Q: A phenylalanine on a loop of this Bacillaceae chorismate mutase marks the site, which also takes in nearby helices and strands. The binder is an 81-residue minibinder.

Target: MKRMPFERPAEHYDERLLSIDEQICTLLKRRKELSDNPGYPHLDVISKWAKVNGLYEDYLRSLFGLLENDEHFRPQVEPVNFQKYIPILKSVEKEKAIYSVNFIRQYENASVVNFNIDWEPDEENRRDRLHRHSFWELEIGEGYDTRITGGSGTDGHLNHNFVVSPPLPEQISGLEFFFKEYKTPFKKKPTDLEIWMRL

Starting binder: MKEKLERLIERLEEIARRHPNQRHFAEGLIDYIREAMRKLEAAGDDEDAKHEIAFELRENLLIFVLSYPVFREIRDEVYKI

The two are predicted to dock like this:
């Protein structure tokens, strides 16, 4: 799936750049093939490159930031053709909260996991404030891509929806769901709280 | 800068009203922006520190708004941070 267009007309492109821009794409491919986790160049190196090439330092910093985060540009999978519910009915009590997955929605191209957190609300309780502002990621293992698609909550309750692709197998017994808590929506600043569920 | 960020918060509050299933994330982005505003205030006259705070804020917000179509309408405002 292409990235969503910006809905502005493409008024101009200098066709003399076509060969150069194709080379940029080839280099991006080679860069990705060389390293699964390229990281980010040291700022001293970026500053030198900016100076030598007559480019803006913040421009290069932003460019390498996008390259470091290319996983965020993978297409979101939209579930299509609902097939069935798979009952799970698992819960884990940890640090005065209940973490649960009751069922999974199975679709032709994906599975949807709804992760629920329930606790006793208490505005003086530090744990209550942490849960109100927590964000979660799901890891299932190699071969599964998970993407959070939404979340909502009320007093004492929070849920997150995860789209999983390819679809989970019909026989899910023995799979482990690993949920990680974060303080921000960006998979940064992990907390010490992790929830394991063996299905 | 403060006025820009306050307008961005207002835009995120409107997105949360239109998309209740995204309210938790909209509120998370608002909290992140407010933390950056506190850091900018604390930096006082240190222009290098303020530049870095604004740069980090812009880069993290851009990754999120480019990844989630519901928030894409604020992309241009984020670029201007």
């Amino acid at each position: 799936m292409k990235r969503m267009p910006f809905e502005r007309p493409a008024e101009h492109y200098d066709e003399r750049l076509l060969s150069i821009d194709e080379q940029i794409c080839t280099l991006l491919k080679r860069r990705k093939e060389l390293s699964d986790n390229p990281g980010y160049p040291h700022l001293d190196v970026i500053s030198k490159w900016a100076k030598v090439n007559g480019l803006y330092e913040d421009y290069l910093r932003s460019l390498f930031g996008l390259l470091e985060n290319d996983e965020h540009f993978r297409p979101q999978v939209e579930p299509v053709n609902f097939q069935k519910y798979i009952p799970i009915l698992k819960s884990v009590e940890k640090e005065k909260a209940i973490y649960s997955v009751n069922f999974i929605r199975q679709y032709e191209n994906a599975s949807v996991v709804n992760f629920n957190i329930d606790w006793e609300p208490d505005e003086e309780n530090r744990r209550d404030r942490l849960h109100r502002h927590s964000f979660w990621e799901l890891e299932i293992g190699e071969g599964y891509d998970t993407r959070i698609t939404g979340g909502s909550g009320t007093d004492g309750h929070l849920n997150h929806n995860f789209v999983v692709s390819p679809p989970l197998p019909e026989q899910i017994s023995g799979l482990e769901f690993f949920f990680k808590e974060y303080k921000t929506p960006f998979k940064k600043k992990p907390t010490d709280l992790e929830i394991w569920m063996r299905l | 800068m403060k006025e820009k960020l306050e307008r961005l918060i207002e835009r995120l509050e409107e997105i949360a009203r239109r998309h209740p299933n995204q309210r938790h994330f909209a509120e998370g982005l608002i909290d992140y922006i407010r933390e950056a505003m506190r850091k900018l205030e604390a930096a006082g006259d240190d222009e290098d520190a303020k530049h870095e705070i604004a740069f980090e804020l812009r880069e993290n917000l851009l990754i999120f708004v480019l990844s989630y179509p519901v928030f894409r309408e604020i992309r241009d405002e984020v670029y201007k941070i």

How do they meet?

A: That residue, target Phe186, lies against the binder's second and third helices. Helix 2 also meets the target strand around Gly151, while helix 3 runs along the target's helical stretch from Asp58 to Phe73. All structures and binding effects here are computed, and none has been tested by experiment.

Q: Each mutant is built on and compared with the incumbent, the best design so far. What does Leu66→Phe do in binder helix 3?

A: Predicted binding is essentially unchanged, so the starting design stays. Either side chain rests against target Phe73, and the ring finds no additional partner.

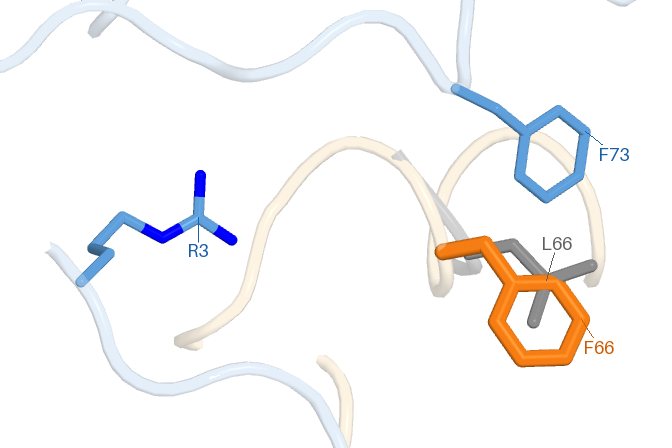
Leu66→Phe beside target Arg3 and Phe73, with the old side chain gray, the new one orange and target residues blue. In every panel, a dashed line is a polar contact in that particular model; the description keeps to bonds found in a majority of the models.

Q: What about Asn21→Asp/Gln22→Ile/Phe55→Ser/Ile63→Leu?

A: This mutant is predicted to destabilize the complex. Ile22 cannot make glutamine's hydrogen bond to the backbone of target Thr149, and Ser55 hardly reaches target Asp58 and Arg61, which the ring covers. Binder Glu59 also loses target Ser62. These losses may outweigh Leu63's added contact with target Phe73.

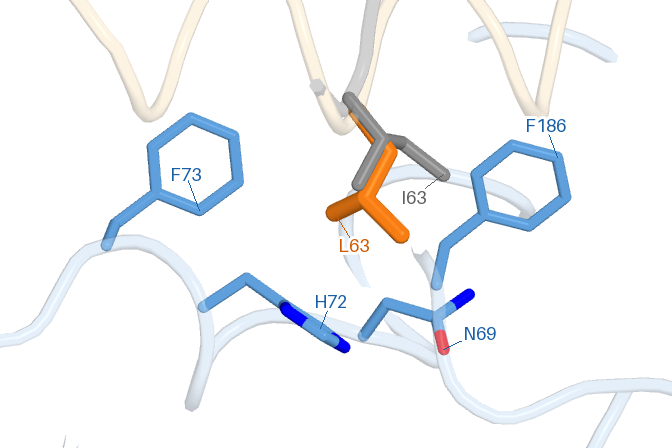
Ile63→Leu with target Asn69, His72, Phe73 and Phe186.

Q: And His51→Arg/Ser67→Leu, both in helix 3?

A: The calculation disfavors it. Arg51 drops the hydrogen bond to target Asp58. Leu67 trades hydrogen bonds to target His72 and Gln76 for packing against target His72, Phe73 and Phe186, apparently too little compensation for the combined polar losses.

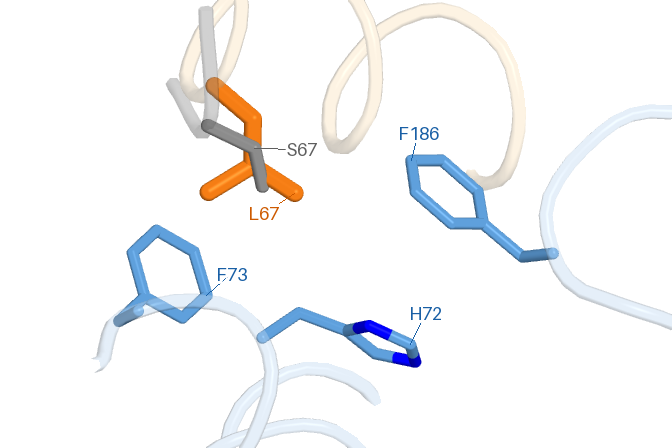
Ser67→Leu with target His72, Phe73 and Phe186.

Q: How does His24→Val fare, early in helix 2?

A: It is predicted to boost binding and becomes the incumbent. Histidine reaches toward target His133, Ser134 and Phe135, whereas valine nestles against target Gly151, Ser152 and His160. The backbones of Val24 and binder Arg23 now hydrogen-bond to target Gly151, suggesting that the compact side chain lets the helix settle against the strand.

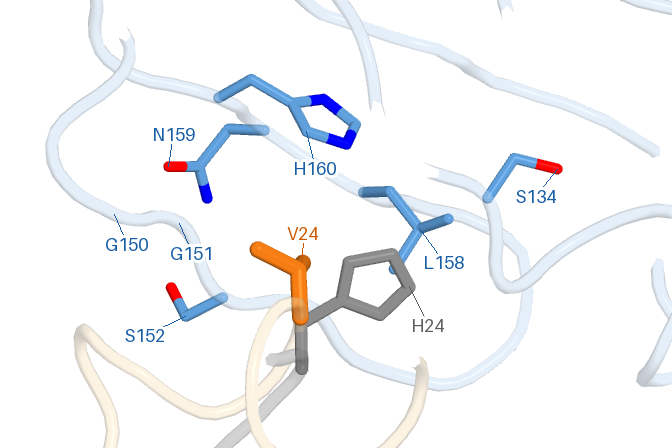
His24→Val with target Ser134, Gly151, Ser152 and His160.

Q: With Val24 in place, what comes of Gln22→His/Arg23→His/Glu27→Tyr/Glu59→Ser?

A: The prediction is about level, and the incumbent holds. Hydrogen bonds to target Thr149, Gly153, Ser62 and Gln76 disappear. New packing, of Tyr27 against target His133 and binder Phe64 against target Phe135, may offset them.

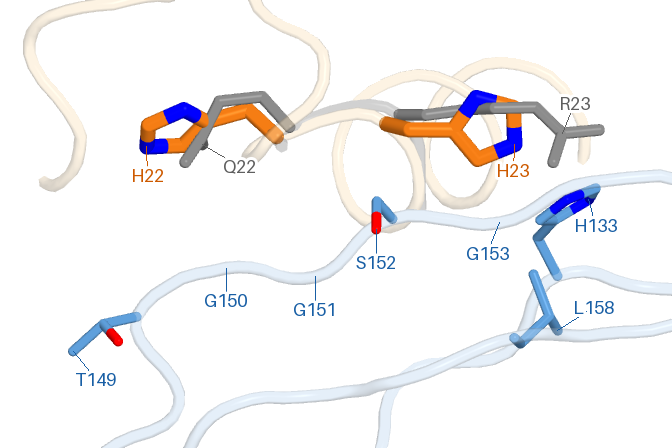
Arg23→His and Gln22→His along target Thr149 to Gly153.

Q: And Arg23→Ser/Val24→Ser/Glu27→Tyr/Asn60→Glu?

A: The calculation shows no clear preference, so none is kept. Both serines preserve backbone bonding to target Gly151, and Ser24 adds a side-chain bond there, but packing against target Ser152 and His160 goes. Tyr27 meets target His133 and Glu60 lies against target Lys188, perhaps balancing the exchange.

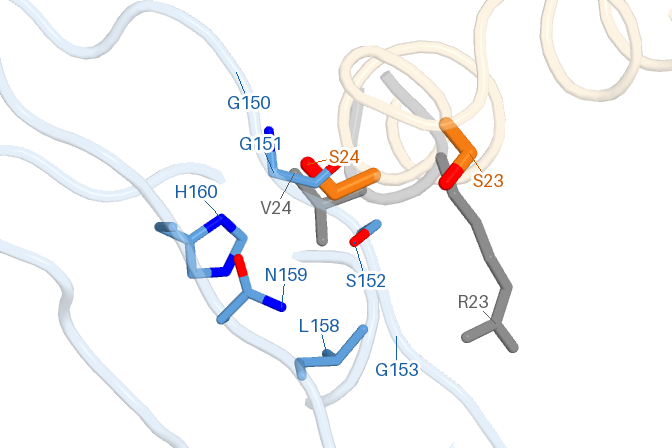
Val24→Ser and Arg23→Ser with target Gly151, Ser152 and His160.

Q: What happens with Arg23→Leu/Phe25→Asn/His51→Asn/Phe55→Val?

A: A large predicted loss. Asn25 only grazes target Ile148, Thr149 and Gly150, where phenylalanine lies snugly. Helix 3 loses its hold on target Asp58 and Ser62, along with the ring against target Arg61. Weakening two separate patches at once probably explains the severity.

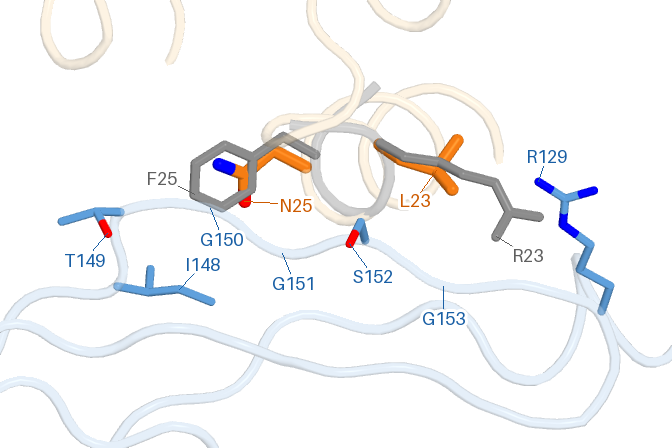
Arg23→Leu and Phe25→Asn along target Ile148 to Gly153.

Q: What does Ile63→Val do alone?

A: Modelled binding scarcely moves, and isoleucine stays. Valine still touches target Asn69 and Phe186, so a slightly smaller hydrophobic group seems adequate.

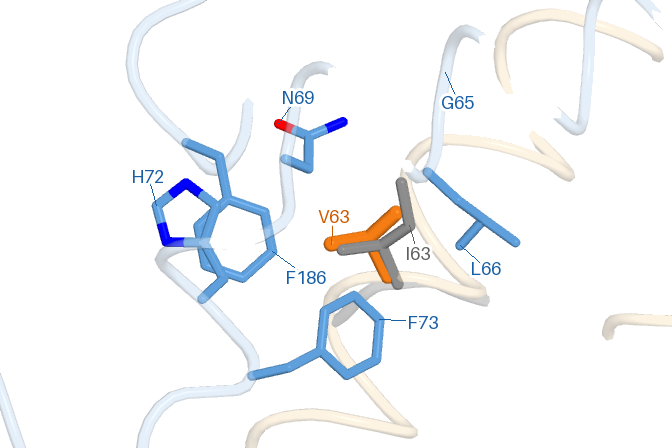
Ile63→Val with target Asn69, His72, Phe73 and Phe186.

Q: And Asn60→Glu by itself?

A: It is predicted to be neutral and is not adopted. A hydrogen bond to target Lys188 becomes a salt bridge, whose attraction may only repay the cost of pulling water from the charges.

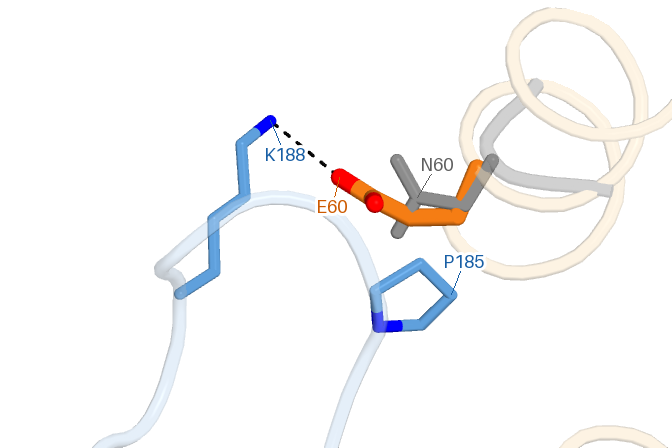
Asn60→Glu beside target Pro185 and Lys188.

Q: How about Val24→Gln/Ile63→Ser?

A: The pair is predicted to diminish binding. The binder shifts as Gln24 reaches target Ser134 and Phe135, much like the original histidine, and binder Arg23 loses its backbone bond to target Gly151. Ser63 hydrogen-bonds to target His72 but gives up packing against target Asn69 and Phe186. Either substitution could be responsible.

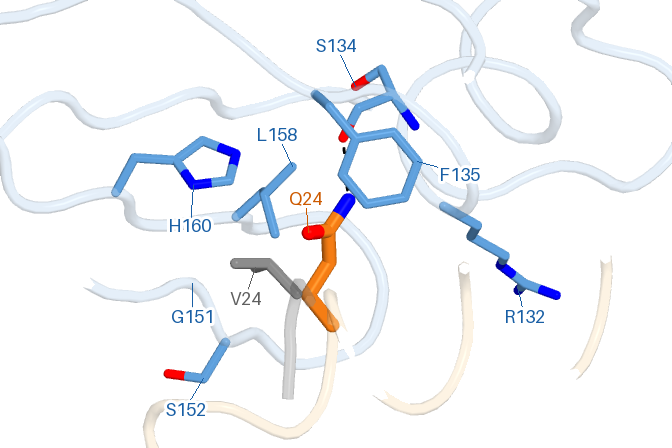
Val24→Gln with target Ser134, Phe135, Gly151 and Leu158.

Q: What follows from Gly28→Arg in helix 2?

A: It is disfavored by the calculation. Where glycine makes little contact, arginine spreads across target Arg132 to Phe135 and hydrogen-bonds to the target backbone. However, binder Arg23 loses target Gly151 and Ser152, and binder Ser67 loses its bond to target Gln76. The added bulk may lever existing contacts apart.

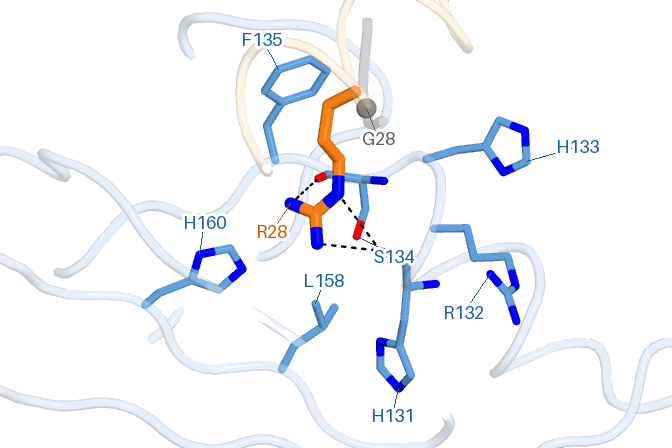
Gly28→Arg beside target His131 to Phe135.

Q: And next door, Leu29→Gln?

A: This is predicted to destabilize the complex. Leucine leans on target Phe135, while glutamine finds no lasting partner and the binder docks differently. That hydrophobic contact probably helps orient helix 2.

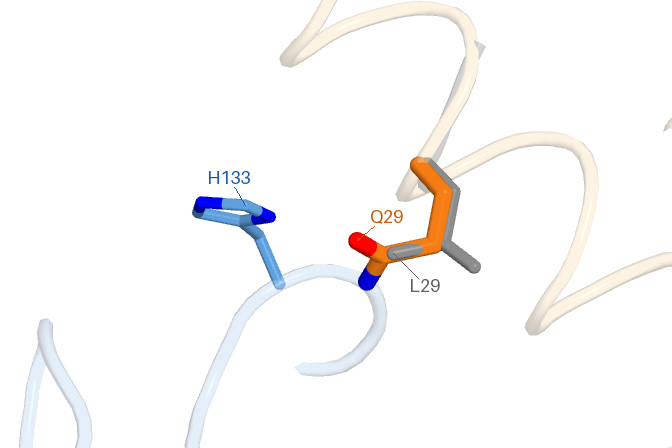
Leu29→Gln near target His133, with the old binder overlaid on the new pose.

Q: What about Arg23→Ser/Asp31→Gly?

A: A predicted gain, and both are carried forward. Ser23 keeps the backbone bond to target Gly151 but sheds arginine's contacts with target Ser152 and Gly153. Gly31 gives up aspartate's hydrogen bond and packing with target His133. The contacts do not explain this improvement.

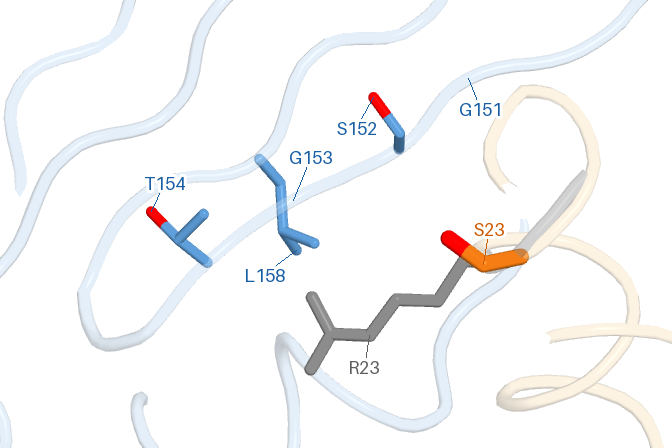
Arg23→Ser with target Gly151, Ser152 and Gly153.

Q: How does Glu27→Gln/Glu52→Lys/Phe55→Asp/Glu56→Ser compare?

A: It is predicted to diminish binding. Lys52 forfeits the salt bridge to target Arg61. Asp55 forms its own with that arginine, but replaces aromatic packing with a negative charge near target Asp58, which likely repels it. Binder His51 and Glu59 lose their hydrogen bonds too.

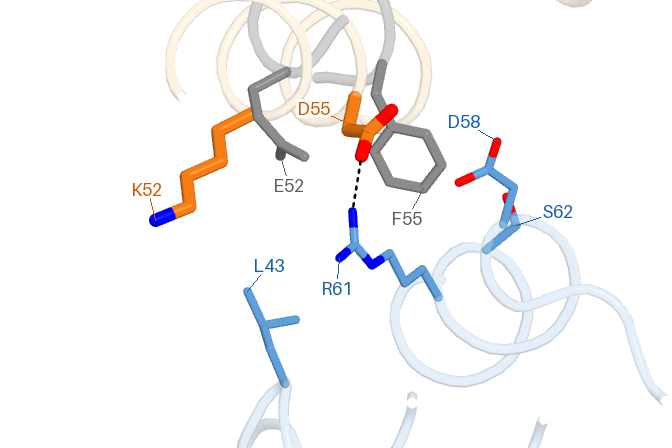
Phe55→Asp and Glu52→Lys with target Asp58, Arg61 and Ser62.

Q: And Glu27→Tyr/Tyr32→Val/Asn60→Leu/Leu66→Phe?

A: The calculation favors this mutant, making it the incumbent. Leu60 settles against target Thr184 and Pro185, on a loop that asparagine merely brushes. Val32 keeps target Thr184 but releases the proline, Tyr27 stays peripheral, and Phe66 still meets target Phe73. Hydrophobic coverage of the loop is a plausible cause, though Leu60 is not tested alone.

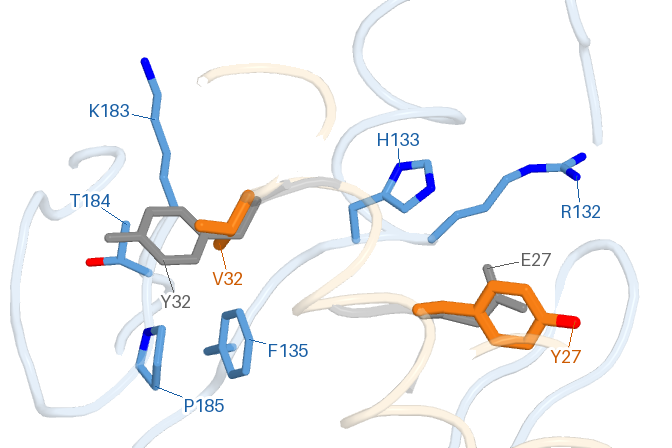
Tyr32→Val and Glu27→Tyr with target Arg132, His133, Thr184 and Pro185.

Q: What does Gln22→Leu/Phe55→His give?

A: The result is a predicted loss. Leu22 lacks the hydrogen bond to target Thr149, and binder Tyr68 loses its own to target Ile148. His55 still meets target Arg61 but no longer target Asp58. Both patches may contribute.

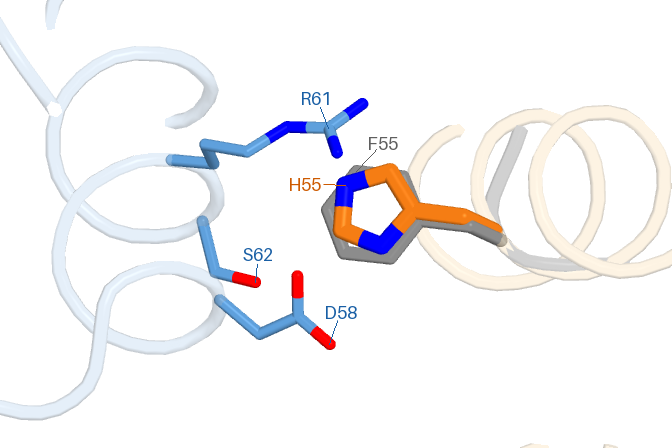
Phe55→His with target Asp58, Arg61 and Ser62.

Q: And Ile63→Leu/Val70→Thr?

A: Together they are predicted to stabilize the complex, and both are kept. Leu63 retains target Asn69 and Phe186 and adds target His72 and Phe73. Binder Leu60 gains target Phe186, although binder Ser67 loses its bond to target His72. Position 70, in helix 4, has no stable target contact either way, so leucine's fit is the likelier cause. Its earlier appearance in a disfavored mutant may reflect the accompanying substitutions.

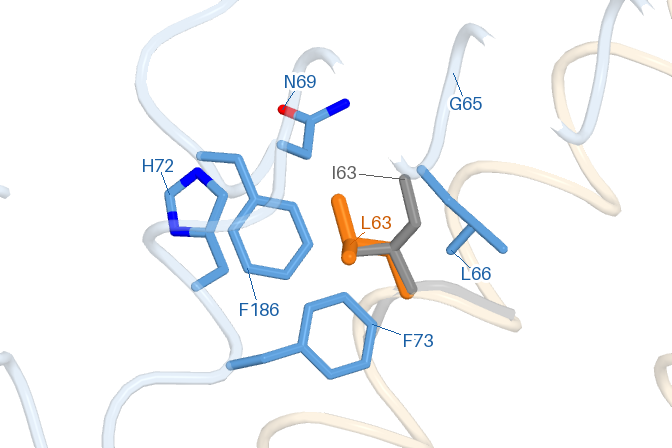
Ile63→Leu among target Asn69, His72, Phe73 and Phe186.

Q: Which design comes out best overall?

A: This last incumbent, a large predicted gain over the start with a confidently modelled interface. It carries Arg23→Ser/His24→Val/Glu27→Tyr/Asp31→Gly/Tyr32→Val/Asn60→Leu/Ile63→Leu/Leu66→Phe/Val70→Thr.

Final binder: MKEKLERLIERLEEIARRHPNQSVFAYGLIGVIREAMRKLEAAGDDEDAKHEIAFELRELLLLFVFSYPTFREIRDEVYKI

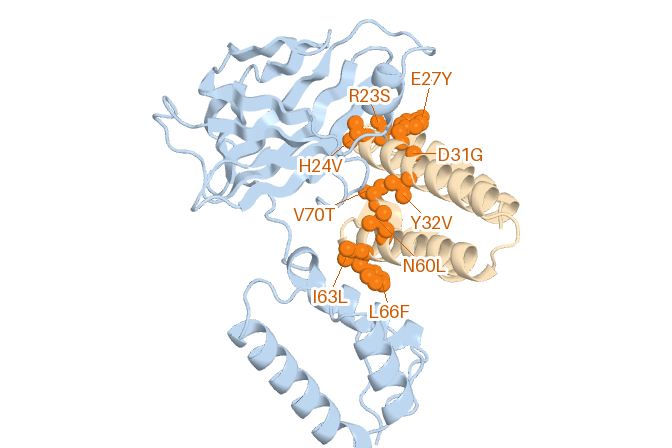
The final complex, with the target pale blue, the binder pale orange and side chains that differ from the start as orange spheres.

Q: So what does this target want from a binder?

A: At the strand, the predictions favor backbone hydrogen bonds from binder positions 21, 23 and 24 to target Gly151, with compact valine at 24 and hydrophobic Leu29 against target Phe135. Combined substitutions also suggest keeping the binder's hydrogen-bonding Gln22 and aromatic Phe25.

Around target Phe186, they favor hydrophobic side chains: binder Leu60 and Leu63, alongside the unchanged Phe64. At target Asp58 and Arg61, they favor binder Phe55 supported by polar His51 and acidic Glu52. Every mutant replacing that ring is disfavored, though none changes it alone.

The calculation argues against bulky arginine at binder position 28, polar glutamine at 29, and probably like charges facing target Asp58 or Arg61. Extra contacts alone do not ensure a predicted gain, especially when they cost backbone bonding to the strand.